Nanobody replacements against a carboxypeptidase regulatory-like domain

The target is a carboxypeptidase regulatory-like domain-containing protein from Planctomycetota: MTAFDRVAVLVPLALLVGCGGEFQMAPVSGVVTLDGEPLANASLYFQPQRTGADPVVGPPSIGVTDEQGRYNLRAQSSDTGAVVGEHRVSISTFESRMVDPQNSDRVEIVSEERVPPRYRSPSELTYSVSRGGADDANFDLTSG

The starting nanobody, numbered sequentially along its chain: EVQLVESGGGLVQAGGSLRLSCVASGIFIGNDPLAWYRQPPGNERDWVATITPDETYYADSVKGRFTVSRDNAKNTLYLQMNSLEPEDTATYYCWDARRLIWGQGTLVTVSS

Folding the sequences together gives this model.
Amino acid sequence: MTAFDRVAVLVPLALLVGCGGEFQMAPVSGVVTLDGEPLANASLYFQPQRTGADPVVGPPSIGVTDEQGRYNLRAQSSDTGAVVGEHRVSISTFESRMVDPQNSDRVEIVSEERVPPRYRSPSELTYSVSRGGADDANFDLTSG
Amino acid sequence: EVQLVESGGGLVQAGGSLRLSCVASGIFIGNDPLAWYRQPPGNERDWVATITPDETYYADSVKGRFTVSRDNAKNTLYLQMNSLEPEDTATYYCWDARRLIWGQGTLVTVSS
């Protein structure tokens, strides 16, 4: 009866750590501003980068800012968030549509690009997603 | 209308090759992060490969066998699949990350 209570405290030490190729996901959200103003309708693209001890590159995550510049990342697999680790982050407001399906040079601009090239692909921005995620993954961009 | 249309799927013997195409209309995809995903029968969609203007990334299960590329003049994304195995059997989808749009998919069946 009471003799086995002390043995039950032994937690199994076999931590089933996912080995090579598995992705750990964490929730990520934040705010984007440009020159101090909320940047609405901006697309963010988080691409996992290889890191030293973890060479596996996972799926990308995307976010779109609202009128207050707020975004939440989601991955394609219906999970929210992003792969834990280093990411290259690209941000853009440009959007166009083709007006002639037979000619890719004929486009109509739906949204003008407002983000400087240094924040687009290829971007200077990086972000390290920690295992606990973040709700303050903010990007304070400047036009100059 | 904005859409992505995949083609090039079909039945192929193990060890064979296929080239998939994804043609975009209504949007220009040449500067977008683009990806290939696949959905094996009865399973969720799995990430296969990503291409950005400067870089490519591959899932471990396909690296060395698959190559992603794009032709901006044709507004087209490609996936060259070599050394196909039965485990590669799936519906393959292209995806534009900036616009959050999917293609309709193209079925690849790899027989033993």

All structures and binding outcomes here are computed predictions, untested by experiment.

1. What does Phe28→Lys/Asn31→Glu do in the binder's CDR1? Phe28 grazes target Ser96 and Met98, while Asn31 has no lasting contact. The pair is predicted to strengthen binding and becomes the parent. Lys28 reaches the target's Ser104 backbone with a hydrogen bond, Asp105 with a salt bridge and Val107 by packing, while Glu31 rests against target Phe94. Either replacement could be responsible.

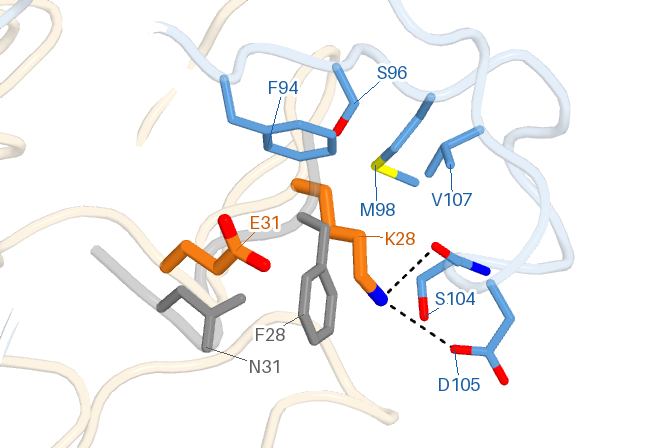
Phe28→Lys/Asn31→Glu near Phe94, Ser104, Asp105 and Val107, with old side chains in gray, new ones in orange and target residues in blue. In every panel, a dashed line is a polar contact in that particular model; the discussion ignores those that don't recur across predictions.

2. How about Ile27→Val next door? Ile27 only brushes target Met98. Predicted affinity is essentially unchanged, so the parent stays. Valine skims target Ser96 and Met98, suggesting that neither side chain contributes much.

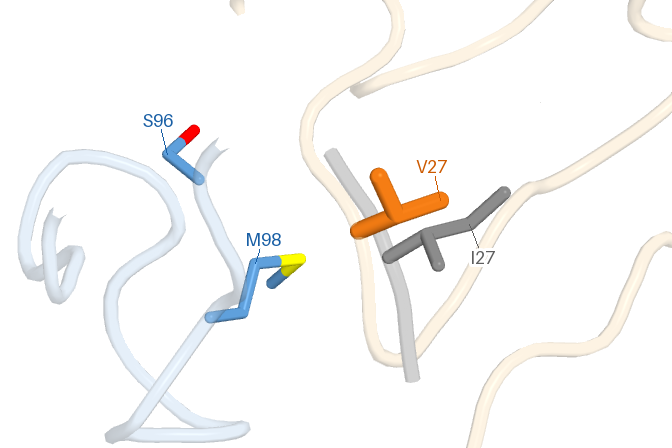
Ile27→Val beside target Ser96 and Met98.

3. What happens with Lys28→Phe alone? The lysine engages target Ser104, Asp105 and Val107. This mutant ranks lower. Phenylalanine keeps the Val107 packing but can form neither the hydrogen bond nor the salt bridge, so lysine probably accounts for at least part of the earlier gain.

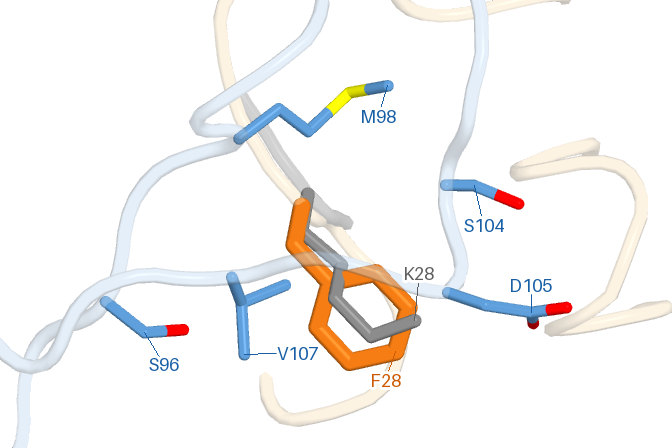
Lys28→Phe near target Ser104, Asp105 and Val107.

4. What comes of Gly26→Tyr in CDR1? Glycine makes glancing contact with target Arg97 and Met98. Predicted affinity rises, and this mutant is the new parent. Tyr26 packs against target Asp100 and Pro101 and forms backbone-to-backbone hydrogen bonds with Met98 and Pro101. Binder Glu31 gains a hydrogen bond to target Ser96, although Lys28 loses its salt bridge. The ring may steady CDR1 where the two backbones can pair.

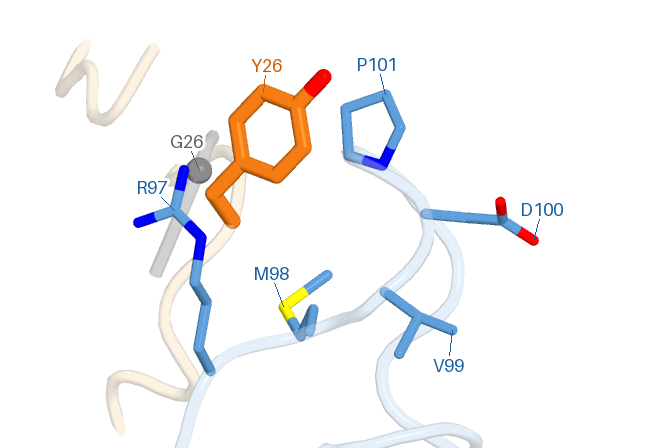
Gly26→Tyr along target Arg97 to Pro101.

5. How does Tyr26→Phe/Tyr57→His fare? Tyr26 holds the target's Met98–Pro101 stretch, while Tyr57 in CDR2 lies against target Gln47 and Val57 and hydrogen-bonds to Gln49. The combination is predicted to weaken binding. Phe26 retains only packing on Pro101, and His57 only packing on Gln47. Both sites lose hydrogen bonds, so the cost cannot be assigned to one.

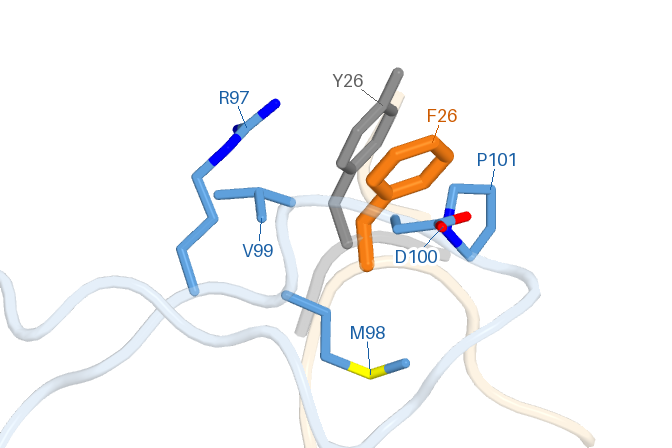
Tyr26→Phe beside target Met98, Asp100 and Pro101.

6. What about Thr50→Tyr/Arg98→Trp? Thr50 in CDR2 lightly contacts target Gln47 and Pro60. Arg98 in CDR3 hydrogen-bonds to target Ser43 and the Phe94 backbone and forms a salt bridge with Glu95. Predicted affinity falls sharply. The model cannot place the binder reliably, leaving no new contacts to interpret, though tryptophan could not supply arginine's charge.

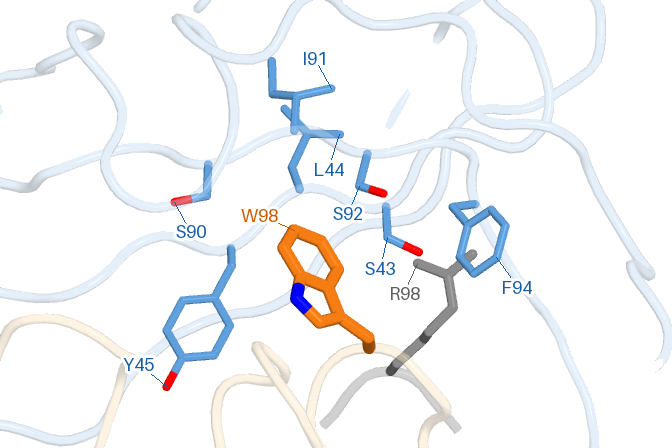
Arg98→Trp near target Ser43, Tyr45 and Phe94.

7. What follows from Tyr26→Asp/Glu31→Asp? Tyr26 lies along target Met98, Asp100 and Pro101, and Glu31 touches target Phe94 and Ser96. The mutant ranks far lower. Asp26 merely grazes Met98, and Asp31 finds no stable partner. Both may be too short, and Asp26 also brings negative charge toward target Asp100.

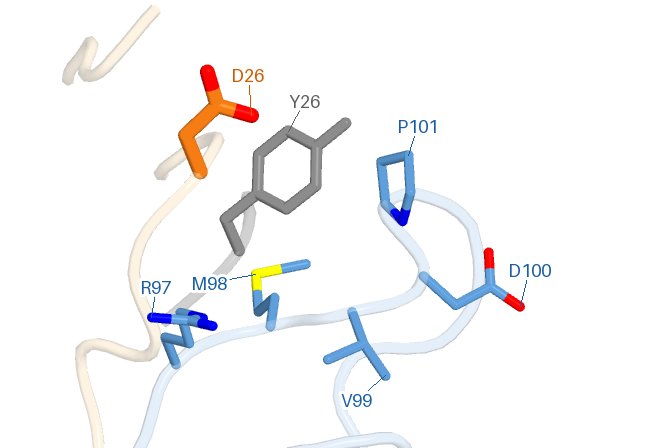
Tyr26→Asp beside target Met98, Asp100 and Pro101.

8. What does Thr50→Tyr do by itself? Threonine sits at the edge of contact with target Gln47 and Pro60. The replacement is predicted to diminish binding greatly. Tyr50 packs on Pro60, but binder Tyr26 loses its Asp100 packing and Pro101 hydrogen bond, and binder Tyr37 leaves target Gln76. The ring probably crowds the interface, which could also explain mutant 6.

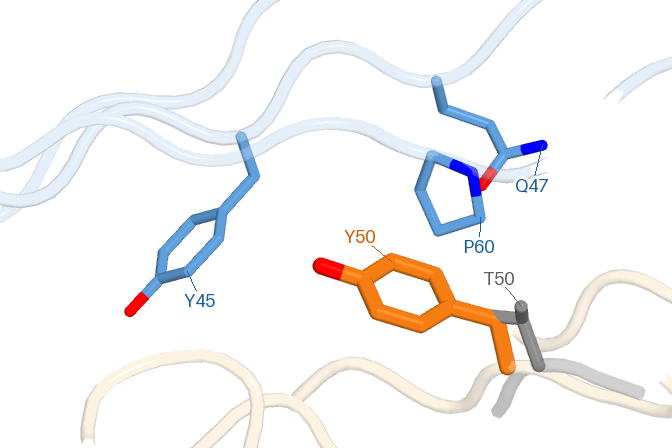
Thr50→Tyr near target Tyr45, Gln47 and Pro60.

9. Does Ala97→Ser in CDR3 matter? Alanine nestles against target Tyr45 and Ile62. The mutant ranks about level with the parent and is not kept. Serine holds Tyr45 but loses Ile62, so a similarly small side chain seems tolerated.

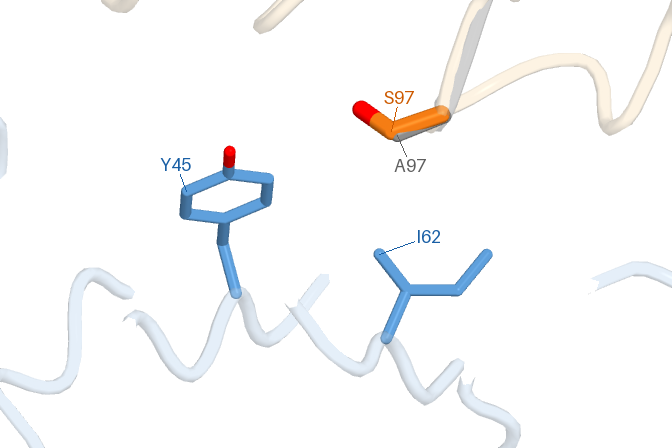
Ala97→Ser beside target Tyr45 and Ile62.

10. And Ala97→Leu/Arg98→Asp? Ala97 contacts target Tyr45 and Ile62, while Arg98 bonds to target Ser43, Phe94 and Glu95. Predicted affinity falls steeply. No dependable binding arrangement emerges. Leucine may be too bulky and aspartate may repel Glu95, but their effects cannot be separated.

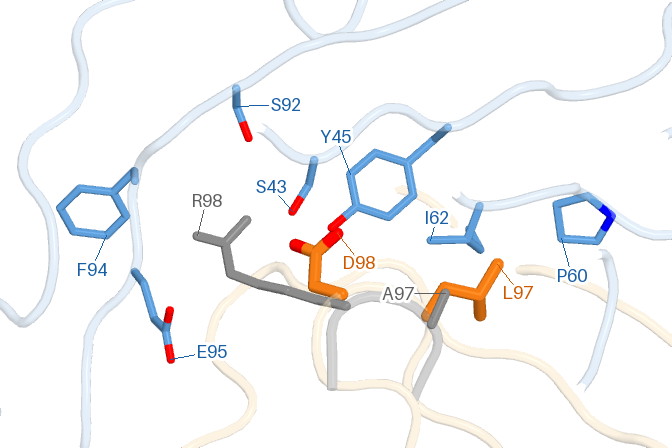
Ala97→Leu/Arg98→Asp laid onto the parent's pose, near target Tyr45, Ile62 and Glu95.

11. Where does Tyr26→Gly/Pro33→Ala lead? Tyr26 pairs with the target backbone at Met98 and Pro101, and Pro33 in CDR1 rests on target Tyr45. It ranks much lower. Ala33 still meets Tyr45, but Gly26 only brushes target Arg97 and Met98. This undoes the gain of mutant 4, and losing proline may loosen the loop further.

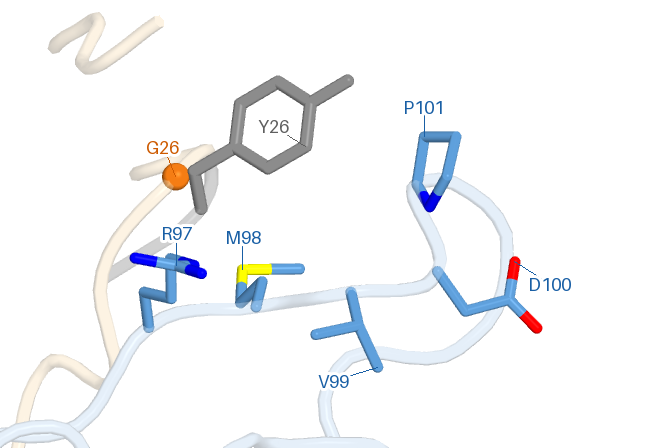
Tyr26→Gly along target Arg97 to Pro101.

12. What is the effect of Arg98→Ser alone? Arginine links target Ser43, Phe94 and Glu95. The replacement is predicted to weaken binding severely. The binder adopts a different pose, with Ser98 making only a backbone hydrogen bond to target Ser92. Arginine's reach and charge appear to help position the nanobody, consistent with mutants 6 and 10.

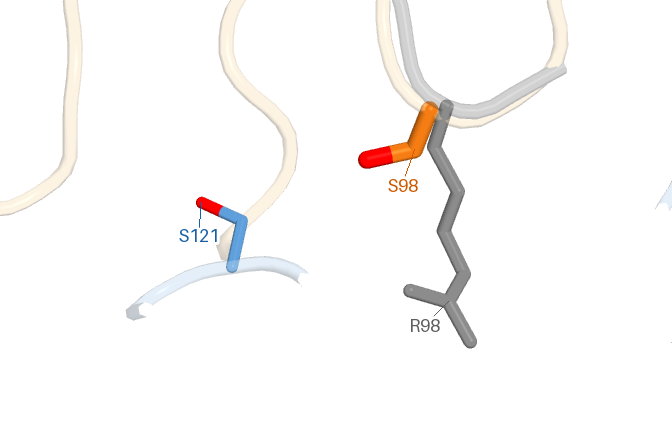
Arg98→Ser with target Ser121 drawn and the old binder laid onto the new pose.

13. How does Trp95→Leu in CDR3 compare? Tryptophan makes only light contact with target Pro60, Ile62 and Gln76. Predicted affinity falls a long way. The binder shifts, Leu95 just skims Ile62, and binder Tyr26 and Glu31 each lose a hydrogen bond to the target. Tryptophan's sparse contacts do not explain so large a loss; its bulk may support the binding surface.

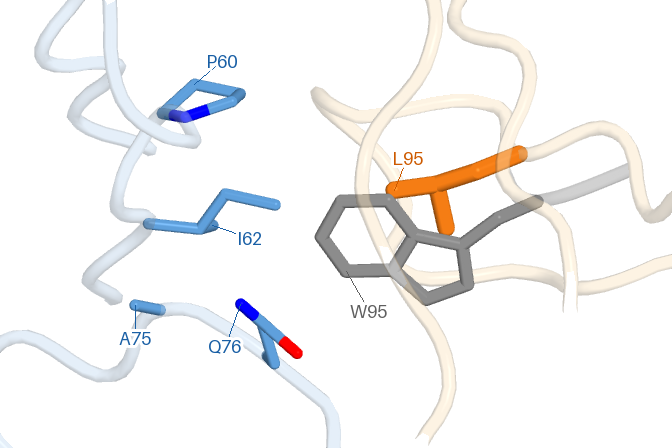
Trp95→Leu near target Pro60, Ile62, Ala75 and Gln76.

14. What about Lys28→Phe/Asp54→Leu? In the current parent, Lys28 packs against target Met98, Ser104 and Val107. Asp54 in CDR2 hydrogen-bonds to target Ser121 and touches Pro122. The pair ranks far lower. Phe28 now meets target Ser96, Leu54 meets target Arg120, and binder Tyr26 loses part of its grip. Phenylalanine was already unfavorable, and leucine's inability to make a side-chain hydrogen bond may add to the cost.

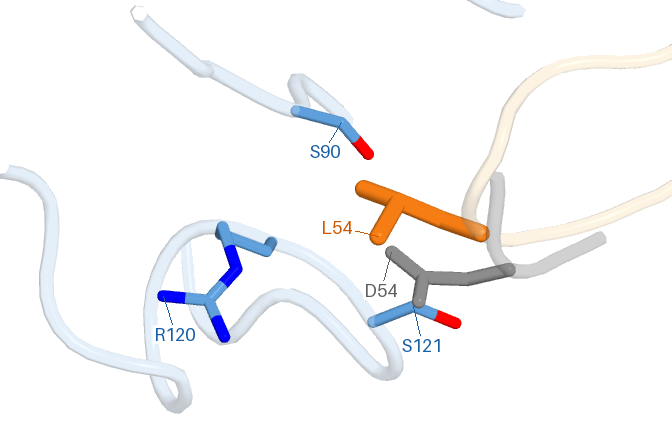
Asp54→Leu near target Ser90, Arg120 and Ser121, with the old binder laid onto the new pose.

15. What results from Tyr26→Asp/Pro33→Ser? These residues sit against the target's Met98–Pro101 stretch and Tyr45, respectively. The combination is predicted to diminish binding drastically. The binder's placement becomes uncertain. Removing rings from two CDR1 contact points may leave too little packing, though neither replacement is isolated.

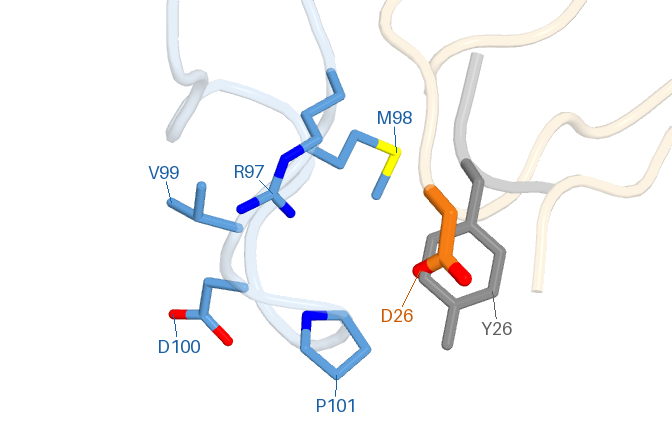
Tyr26→Asp along target Arg97 to Pro101.

16. What does Pro33→Phe do? Proline's target partner is Tyr45. This replacement is predicted to boost binding, and the mutant becomes the parent. Phe33 touches both Tyr45 and Ser121 of the target, apparently filling space between them. Binder Arg98, Leu100 and Trp102 also gain contacts with target Ile62, Arg74 and Ser77, respectively.

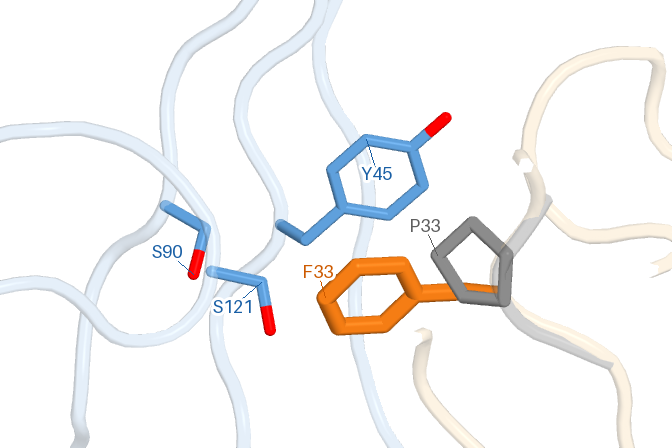
Pro33→Phe near target Tyr45, Ser90 and Ser121.

17. How does Tyr26→Arg/Asp54→Asn turn out? Tyr26 now packs on target Arg97 and Pro101 and keeps both backbone hydrogen bonds, while Asp54 contacts target Ser121 and Pro122. Predicted affinity falls. Arg26 retains only the bond to target Met98, whereas Asn54 still touches Pro122 and hydrogen-bonds to the Ser121 backbone. The lost tyrosine contacts are the likelier cause, though asparagine may contribute.

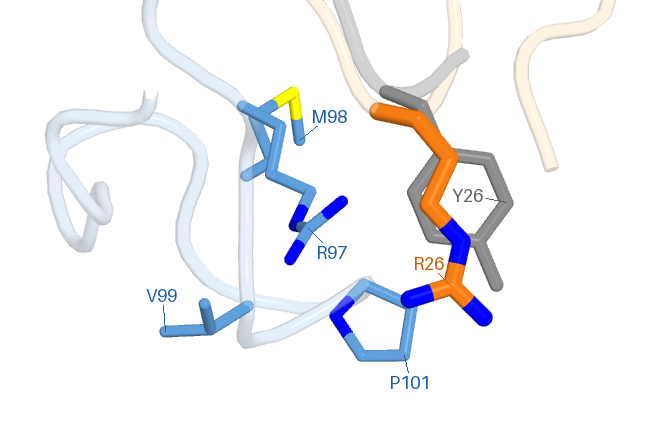
Tyr26→Arg beside target Arg97, Met98 and Pro101.

18. What happens with Phe33→Ala? Phenylalanine spans target Tyr45 and Ser121. The mutant ranks lower. Alanine keeps Tyr45, but neither it nor binder Pro53 now reaches Ser121, supporting the idea that the larger ring fills useful space.

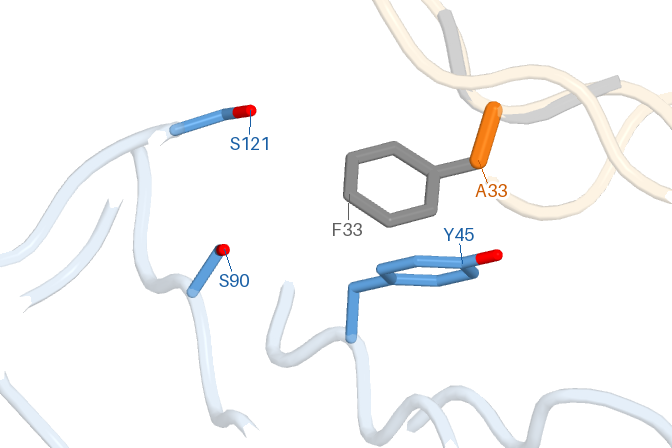
Phe33→Ala near target Tyr45, Ser90 and Ser121.

The best design is mutant 16, which carries Gly26→Tyr/Phe28→Lys/Asn31→Glu/Pro33→Phe and ranks far above the start, with a confidently predicted interface: EVQLVESGGGLVQAGGSLRLSCVASYIKIGEDFLAWYRQPPGNERDWVATITPDETYYADSVKGRFTVSRDNAKNTLYLQMNSLEPEDTATYYCWDARRLIWGQGTLVTVSS

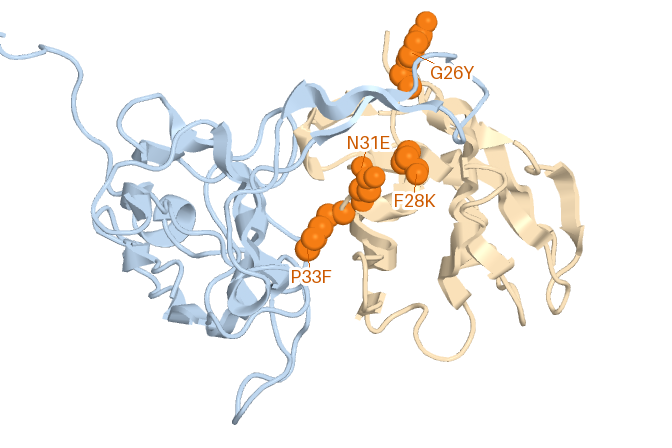
The final complex, with the target pale blue, the binder pale orange and side chains that differ from the start as orange spheres.

In CDR1, the predictions favor tyrosine at binder position 26, lying on target Pro101 with the backbones paired, and phenylalanine at 33, spanning target Tyr45 and Ser121. They prefer lysine to phenylalanine at 28, beside target Met98 and Val107, although its salt bridge does not persist. Glu31 contacts target Phe94 and Ser96, but its contribution was never isolated.

Elsewhere they favor keeping the binder's bulky Trp95 near target Pro60 and Gln76, and its long, positive Arg98. In the final model Arg98 packs on target Ile62, while binder Arg99 pairs with target Glu95. Small residues suit binder positions 50 and 97. Polar Asp54 at target Ser121 and aromatic Tyr57 at target Gln47 and Gln49 look worth keeping, though both were changed only in pairs. The untested framework residues Trp47 and Trp102 add packing around target Pro59 and Gln76, respectively.

The predictions argue against a large ring at binder position 50, against shrinking 33, 95 or 98, and against giving up Tyr26: every mutant that replaces it ranks lower.